# An antibody Fv against a TipAS antibiotic-recognition domain

The binder covers a mostly helical surface of a TipAS antibiotic-recognition domain-containing protein from Coriobacteriia. Charged side chains surround small hydrophobic patches there, and two short loops offer exposed backbone.

Target sequence: MRVMTTEDSFEAMNREGLQQFEETYGTEARERYGNDAIDASNERMMNLTRDEWDAKELLEEAIKVQLRLARATDDPSSPEAAELAAMHRKWITVHWGPGFDTATYLALAHGYLADPRFTKYYDDAAGVGATEFLVQAVEAANT

Starting Fv: VH: QITLKESGPTLVKPTQTLTLTCTVSGFSLKRYGVHWIRQPPGKALEWLGVIFTKGYTYYNAAFMSRLTITKDNSKNQVVLTMNNMDPVDTATYYCARQTRSSRDSFYWGQGTLVTVSS VL: DIQMTQSPSSLSASVGDRVTITCKASQDIDEFLAWYQQKPGKAPKLLIYDATNRQTGVPDRFSGSGYGTDFTFTISSLQPEDIATYFCQQYLSLPLTFGQGTKLEIK

Numbering is sequential along each chain and follows no antibody scheme. All structures and binding changes here are computed predictions, not experimental observations.

## CDR-H2 and the light-chain loops

The first candidate combines heavy-chain K54S with light-chain D30E and Y91T. Lys54 touches target Leu113 and pairs with Glu139, Asp30 pairs with target Arg68, and Tyr91 shares a backbone hydrogen bond with target Val128. This form is predicted to perform far worse than the starting design, which remains the current lead. No reliable complex emerges, and no single mutation can be blamed.

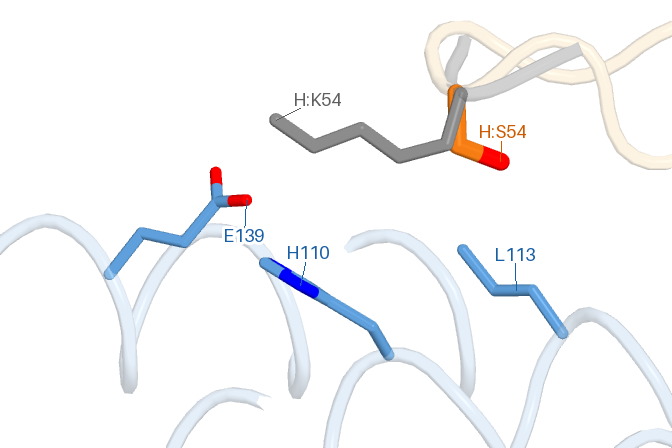
Heavy-chain K54S overlaid on the earlier pose, with the old side chain gray, the new one orange, and target His110, Leu113 and Glu139 blue. Only one of the repeated predictions is pictured each time, with dashes for its possible hydrogen bonds; only those that persist from model to model count as bonds in the text.

Next come heavy-chain F52W and T53S with light-chain Y91Q. Phe52 lies against target Leu113, Thr119 and Glu132, Thr53 hydrogen-bonds to that glutamate, and Tyr91 holds the target's Val128 backbone. Following these mutations, the Fv is predicted to bind more strongly, and all three are kept. Trp52 additionally reaches target Gly129, Ser53 adds a hydrogen bond to target Gln136, and Gln91 preserves the backbone bond. The larger ring may cover the patch better, though its contribution is not isolated.

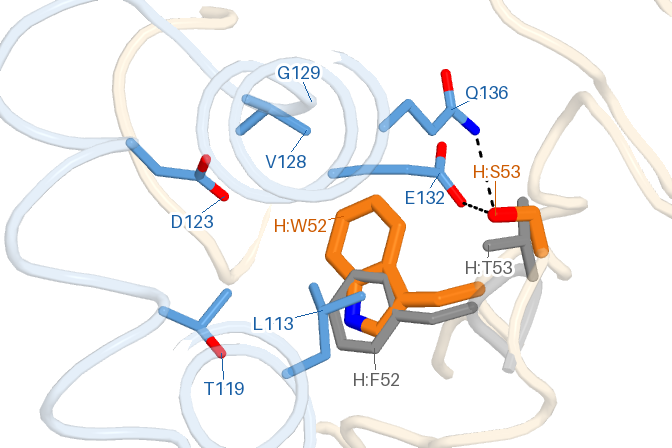
Heavy-chain F52W and T53S beside target Leu113, Thr119, Gly129, Glu132 and Gln136.

Light-chain D30E, now alone, lengthens the acid paired with target Arg68. Its computed effect is to improve binding, and it joins the current lead. The salt bridge persists, and heavy-chain Tyr58 gains contact with target Thr119. A small shift in seating may matter more than the extra length itself.

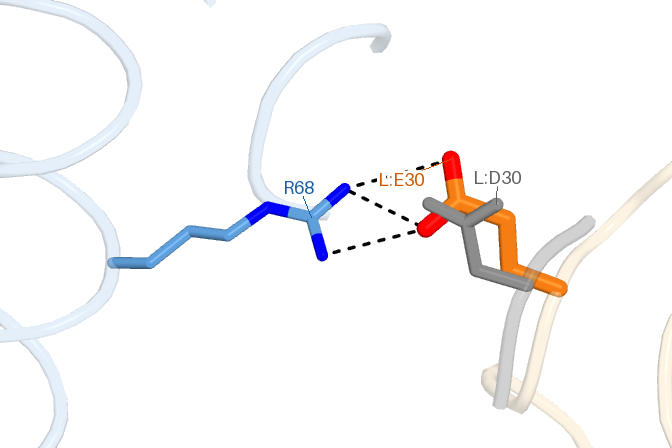
Light-chain D30E beside target Arg68.

Heavy-chain R31M and S53W are combined with light-chain E30Q and L96H. On the target, Arg31 bonds to Gln136, Ser53 to Glu132 and Gln136, and Glu30 to Arg68, while Leu96 touches Val128. In the model, this form performs far worse than the current lead and is dropped. Its placement is uncertain, but bulk at the small serine site and polarity beside the valine are plausible costs.

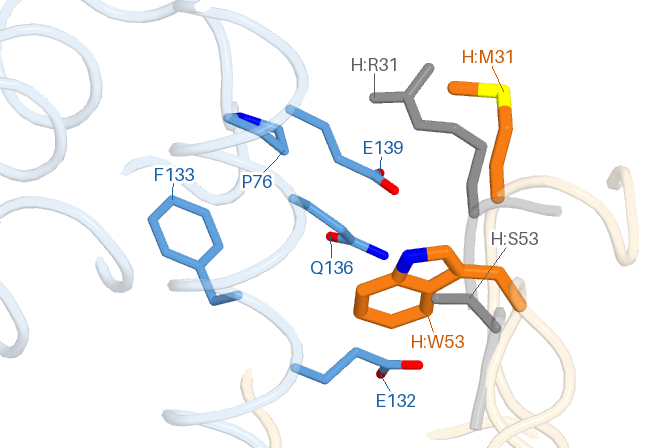
Heavy-chain S53W and R31M overlaid on the earlier pose, near target Pro76, Glu132 and Gln136.

Light-chain F32M replaces a ring resting on target Arg68, Ala126 and Gly127. Following the mutation, predicted binding is about as strong as before, and the current lead stays. Met32 retains the Ala126 and Gly127 contacts, suggesting that ring packing against Arg68 is dispensable.

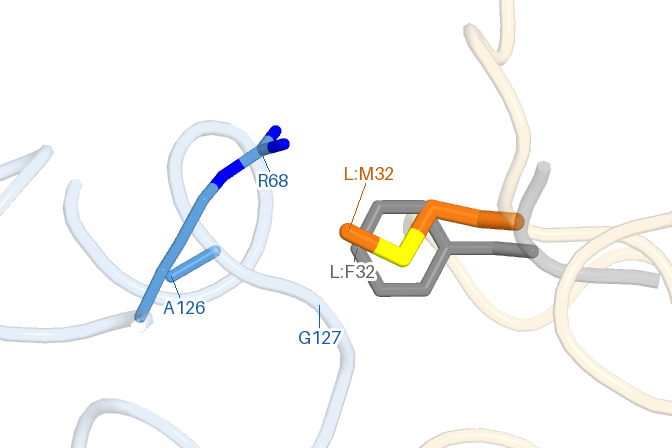
Light-chain F32M with target Arg68, Ala126 and Gly127.

## Around target Val128 and Arg68

Heavy-chain Q98Y changes a glutamine that touches target Val128 and hydrogen-bonds to its backbone. The modelled effect is to reduce binding sharply, so Gln98 stays. No dependable structure results; the ring may lack room among its present neighbours.

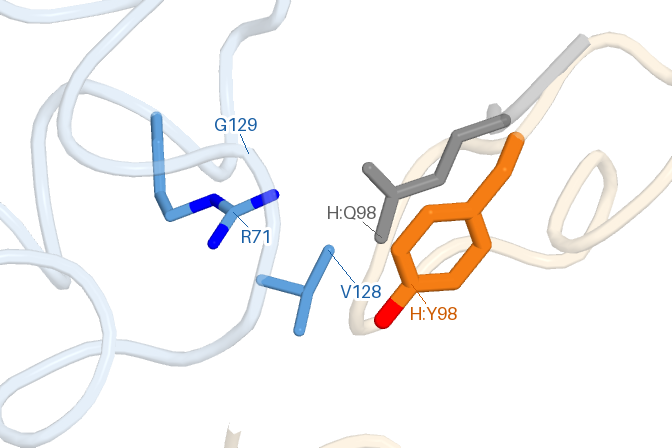
Heavy-chain Q98Y overlaid on the earlier pose, near target Arg71, Val128 and Gly129.

Light-chain L94I reshapes another side chain lying against target Val128. This form is predicted to perform far worse than the current lead and is discarded. With no trustworthy pose to inspect, one inference is that branching nearer the backbone spoils a close fit, since hydrophobicity hardly changes.

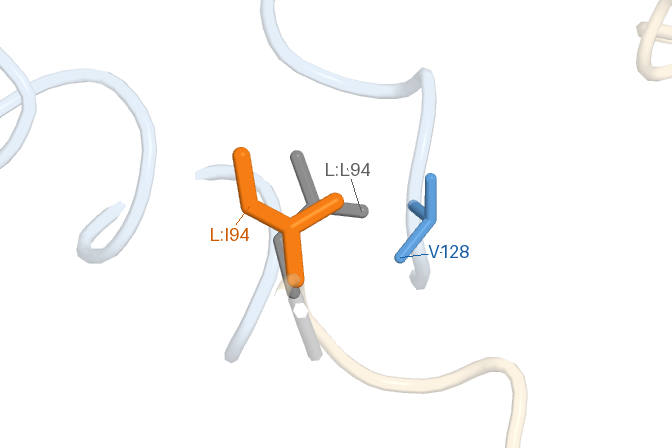
Light-chain L94I beside target Val128.

Heavy-chain R103K alters a residue without steady target contact, while light-chain E30D shortens the partner of target Arg68. With both, the Fv is expected to bind more weakly, and neither is adopted. Lys103 grazes target Ala72 and Asp30 keeps the salt bridge, so the contacts do not explain the decline.

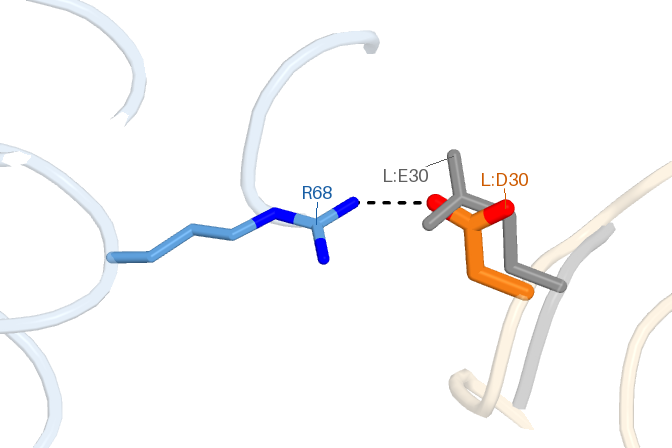
Light-chain E30D beside target Arg68.

## CDR-H1, CDR-H2 and the light-chain edge

Heavy-chain W52Y and K54D accompany light-chain Q91Y. Trp52 covers target Leu113, Thr119, Gly129 and Glu132; Lys54 meets target His110, Leu113 and Glu139; Gln91 bonds to target Val128. The predicted effect is a steep loss of binding, and the candidate is set aside. No clear binding arrangement emerges. An acid near Glu139 and a smaller ring could both contribute.

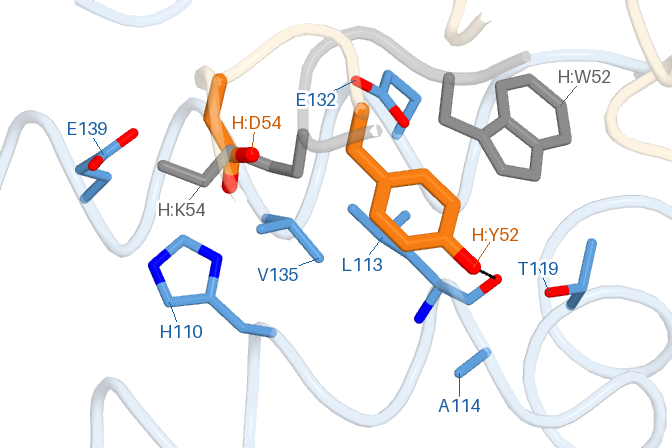
Heavy-chain W52Y and K54D near target His110, Leu113, Thr119, Glu132 and Glu139.

Another candidate carries heavy-chain R31T, Y32K and Y56S. Arg31 and Tyr32 hydrogen-bond to target Gln136 and Asp74 respectively, and Tyr56 covers target Leu113 and Ala114. Its computed performance is worse than that of the current lead, which stands. Thr31 keeps the backbone bond and Lys32 forms a salt bridge with Asp74, but Ser56 loses Ala114 and heavy-chain Tyr58 leaves target Thr119. Lost packing may outweigh the new charge pair.

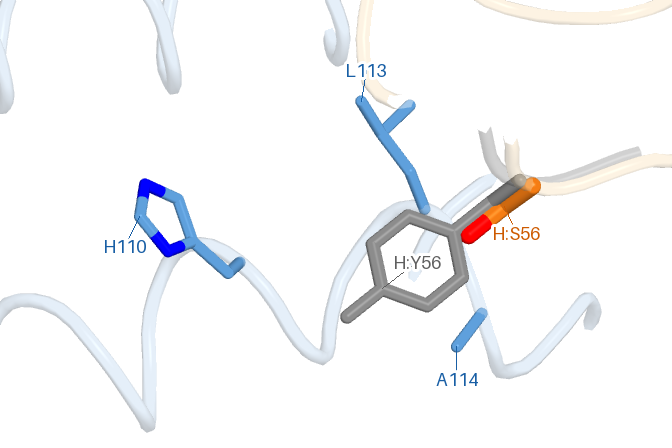
Heavy-chain Y56S with target His110, Leu113 and Ala114.

Heavy-chain Y56R comes with light-chain E30K and S93D. Tyr56 rests on target Leu113 and Ala114, Glu30 pairs with target Arg68, and Ser93 hydrogen-bonds to target Lys120 and Asp124. Following these mutations, modelled binding is much weaker, and none is kept. The pose is unresolved, but repulsion from target Arg68 and Asp124 is a reasonable suspicion.

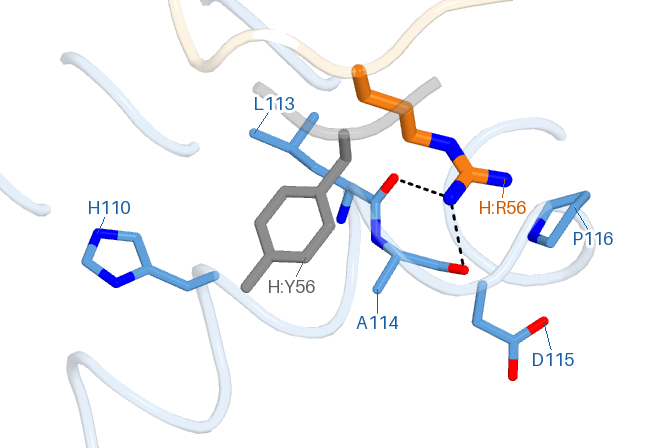
Heavy-chain Y56R near target Leu113, Ala114 and Pro116.

Heavy-chain G33A is tried with light-chain E30D and F32M. The Gly33 backbone bonds to target Glu132, Glu30 pairs with target Arg68, and Phe32 touches target Arg68, Ala126 and Gly127. Together they improve predicted binding, and all three carry forward. Ala33 only brushes Glu132, Asp30 keeps its salt bridge, and Met32 keeps Ala126 and Gly127. Neither light-chain mutation featured in an earlier gain, so alanine may help by stiffening its loop, although the contacts show no clear cause.

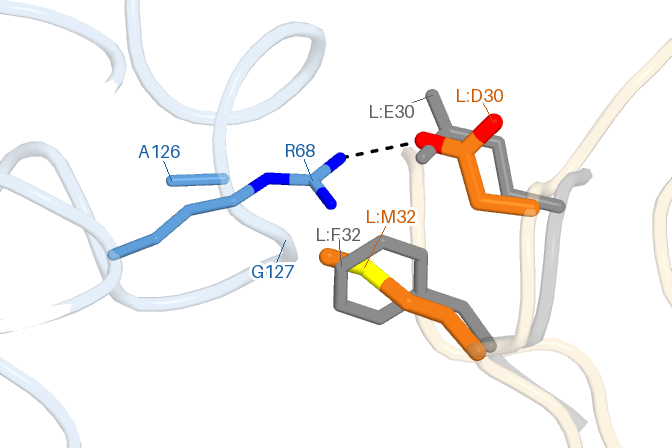
Light-chain F32M and E30D with target Arg68, Ala126 and Gly127.

## CDR-H3 and the surrounding loops

Heavy-chain Y58N and R100L are combined with light-chain E31Q and S93Y. Tyr58 lies on target Pro116, Thr119 and Lys120, while Arg100 pairs with target Asp74 and contacts Arg71, Pro76 and Phe133. Glu31 pairs with target Arg68, and Ser93 bonds to target Lys120 and Asp124. This form is predicted to perform far worse than the current lead and is dropped. It finds no convincing placement, perhaps because so many contacts change at once.

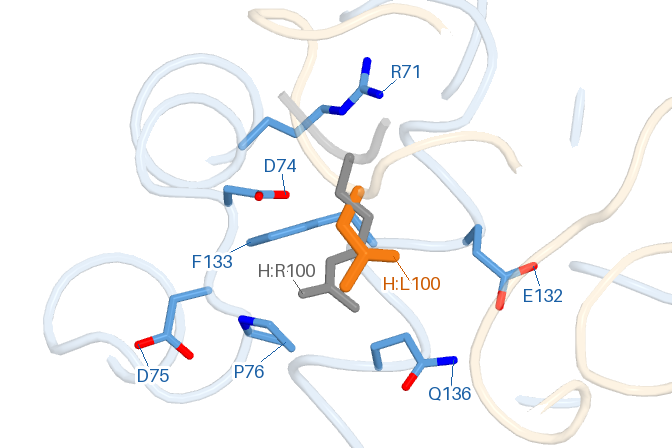
Heavy-chain R100L near target Arg71, Asp74, Pro76 and Phe133.

Heavy-chain Q98Y and R100A replace the glutamine bonded to target Val128 and the arginine paired with target Asp74. Following both, the Fv is predicted to bind more strongly and becomes the current lead. Tyr98 rests against Val128 and Ala100 against target Arg71, while heavy-chain Thr99 picks up a hydrogen bond to Asp74. Since Q98Y alone fares badly, removing the arginine may make room for the ring, though the lead has also changed elsewhere in between.

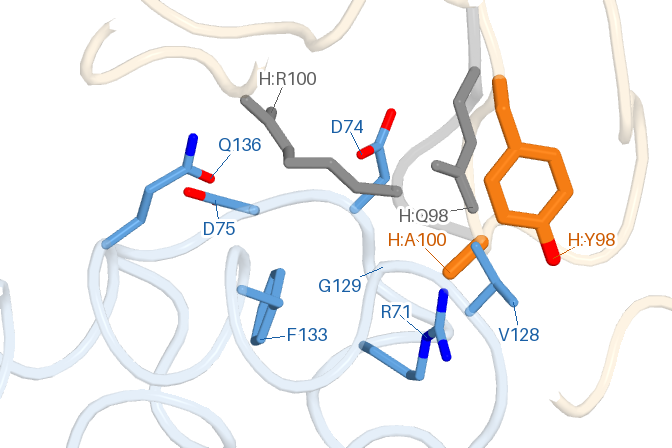
Heavy-chain R100A and Q98Y with target Arg71, Asp74, Val128 and Gly129.

Heavy-chain S53E, Y56A and S102G come next. Ser53 bonds to target Glu132 and Gln136, Tyr56 covers target Leu113 and Ala114, and Ser102 skims target Ala72. Their computed effect is to reduce binding greatly, leaving the current lead unchanged. No reliable complex is available, but an acid facing Glu132 and the missing ring are likely liabilities.

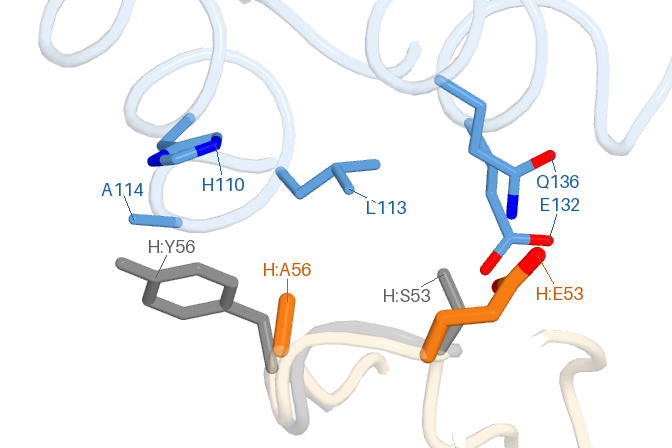
Heavy-chain Y56A and S53E overlaid on the earlier pose, near target Leu113, Ala114, Glu132 and Gln136.

Heavy-chain K54N, S102R and R103K accompany light-chain Q55H. Lys54 touches target His110 and Leu113 and pairs with Glu139, Ser102 skims target Ala72, and the other two lack steady target contacts. This form is predicted to perform better than the current lead and replaces it. Asn54 trades the salt bridge for hydrogen bonds to the side chain and backbone of His110. Arg102 bonds to the backbone of target Ala126 despite nearing the like charge of target Arg71, while Lys103 and His55 make no lasting contact. The new hydrogen bonds may explain the gain, but no mutation is isolated.

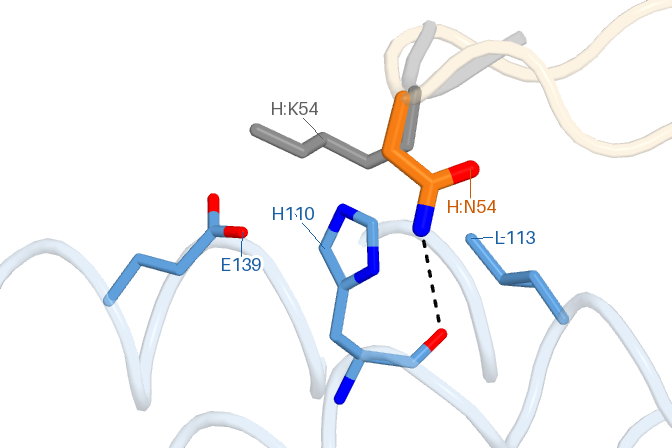
Heavy-chain K54N with target His110, Leu113 and Glu139.

## The whole interface

That candidate is the best overall, with a confidently modelled interface and far better predicted binding than the start.

Final Fv: VH: QITLKESGPTLVKPTQTLTLTCTVSGFSLKRYAVHWIRQPPGKALEWLGVIWSNGYTYYNAAFMSRLTITKDNSKNQVVLTMNNMDPVDTATYYCARYTASRKDSFYWGQGTLVTVSS VL: DIQMTQSPSSLSASVGDRVTITCKASQDIDEMLAWYQQKPGKAPKLLIYDATNRHTGVPDRFSGSGYGTDFTFTISSLQPEDIATYFCQQQLSLPLTFGQGTKLEIK

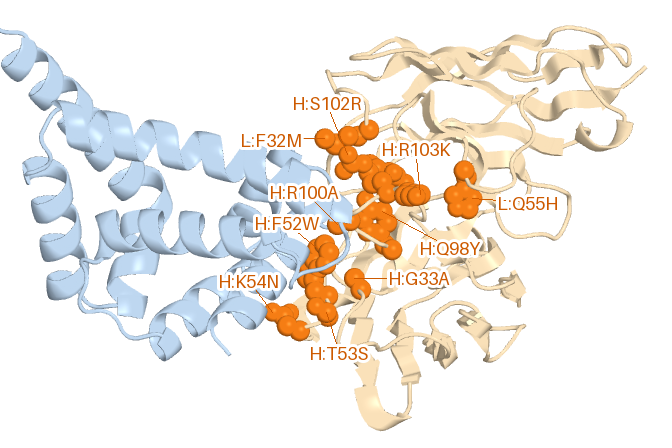
The final complex, with the target pale blue, the binder pale orange, and side chains that differ from the start as orange spheres.

The predictions favor aromatic cover over the target from Leu113 to Lys120, supplied by heavy-chain Trp52, Tyr56 and Tyr58. Beside these rings they favor compact, neutral hydrogen-bonding residues: heavy-chain Ser53 facing target Glu132 and Gln136, and Asn54 facing target His110.

Target Val128 is the other centre, held by backbone bonds from light-chain Gln91 and Leu92 and enclosed by light-chain Leu94 and Leu96. Heavy-chain Tyr98 joins them, but is favored only in designs that also have the small Ala100. At the edge, the better-predicted designs keep an acid at light-chain position 30 for target Arg68, its length varying with context, and light-chain Ser93 for target Lys120 and Asp124.

The predictions argue against isoleucine at light-chain position 94. With less certainty, because these mutations come in groups, they also disfavor acids at heavy-chain 53 or 54, bulk at heavy-chain 53, loss of the CDR-H2 rings, and a neutral or positive residue at light-chain 30.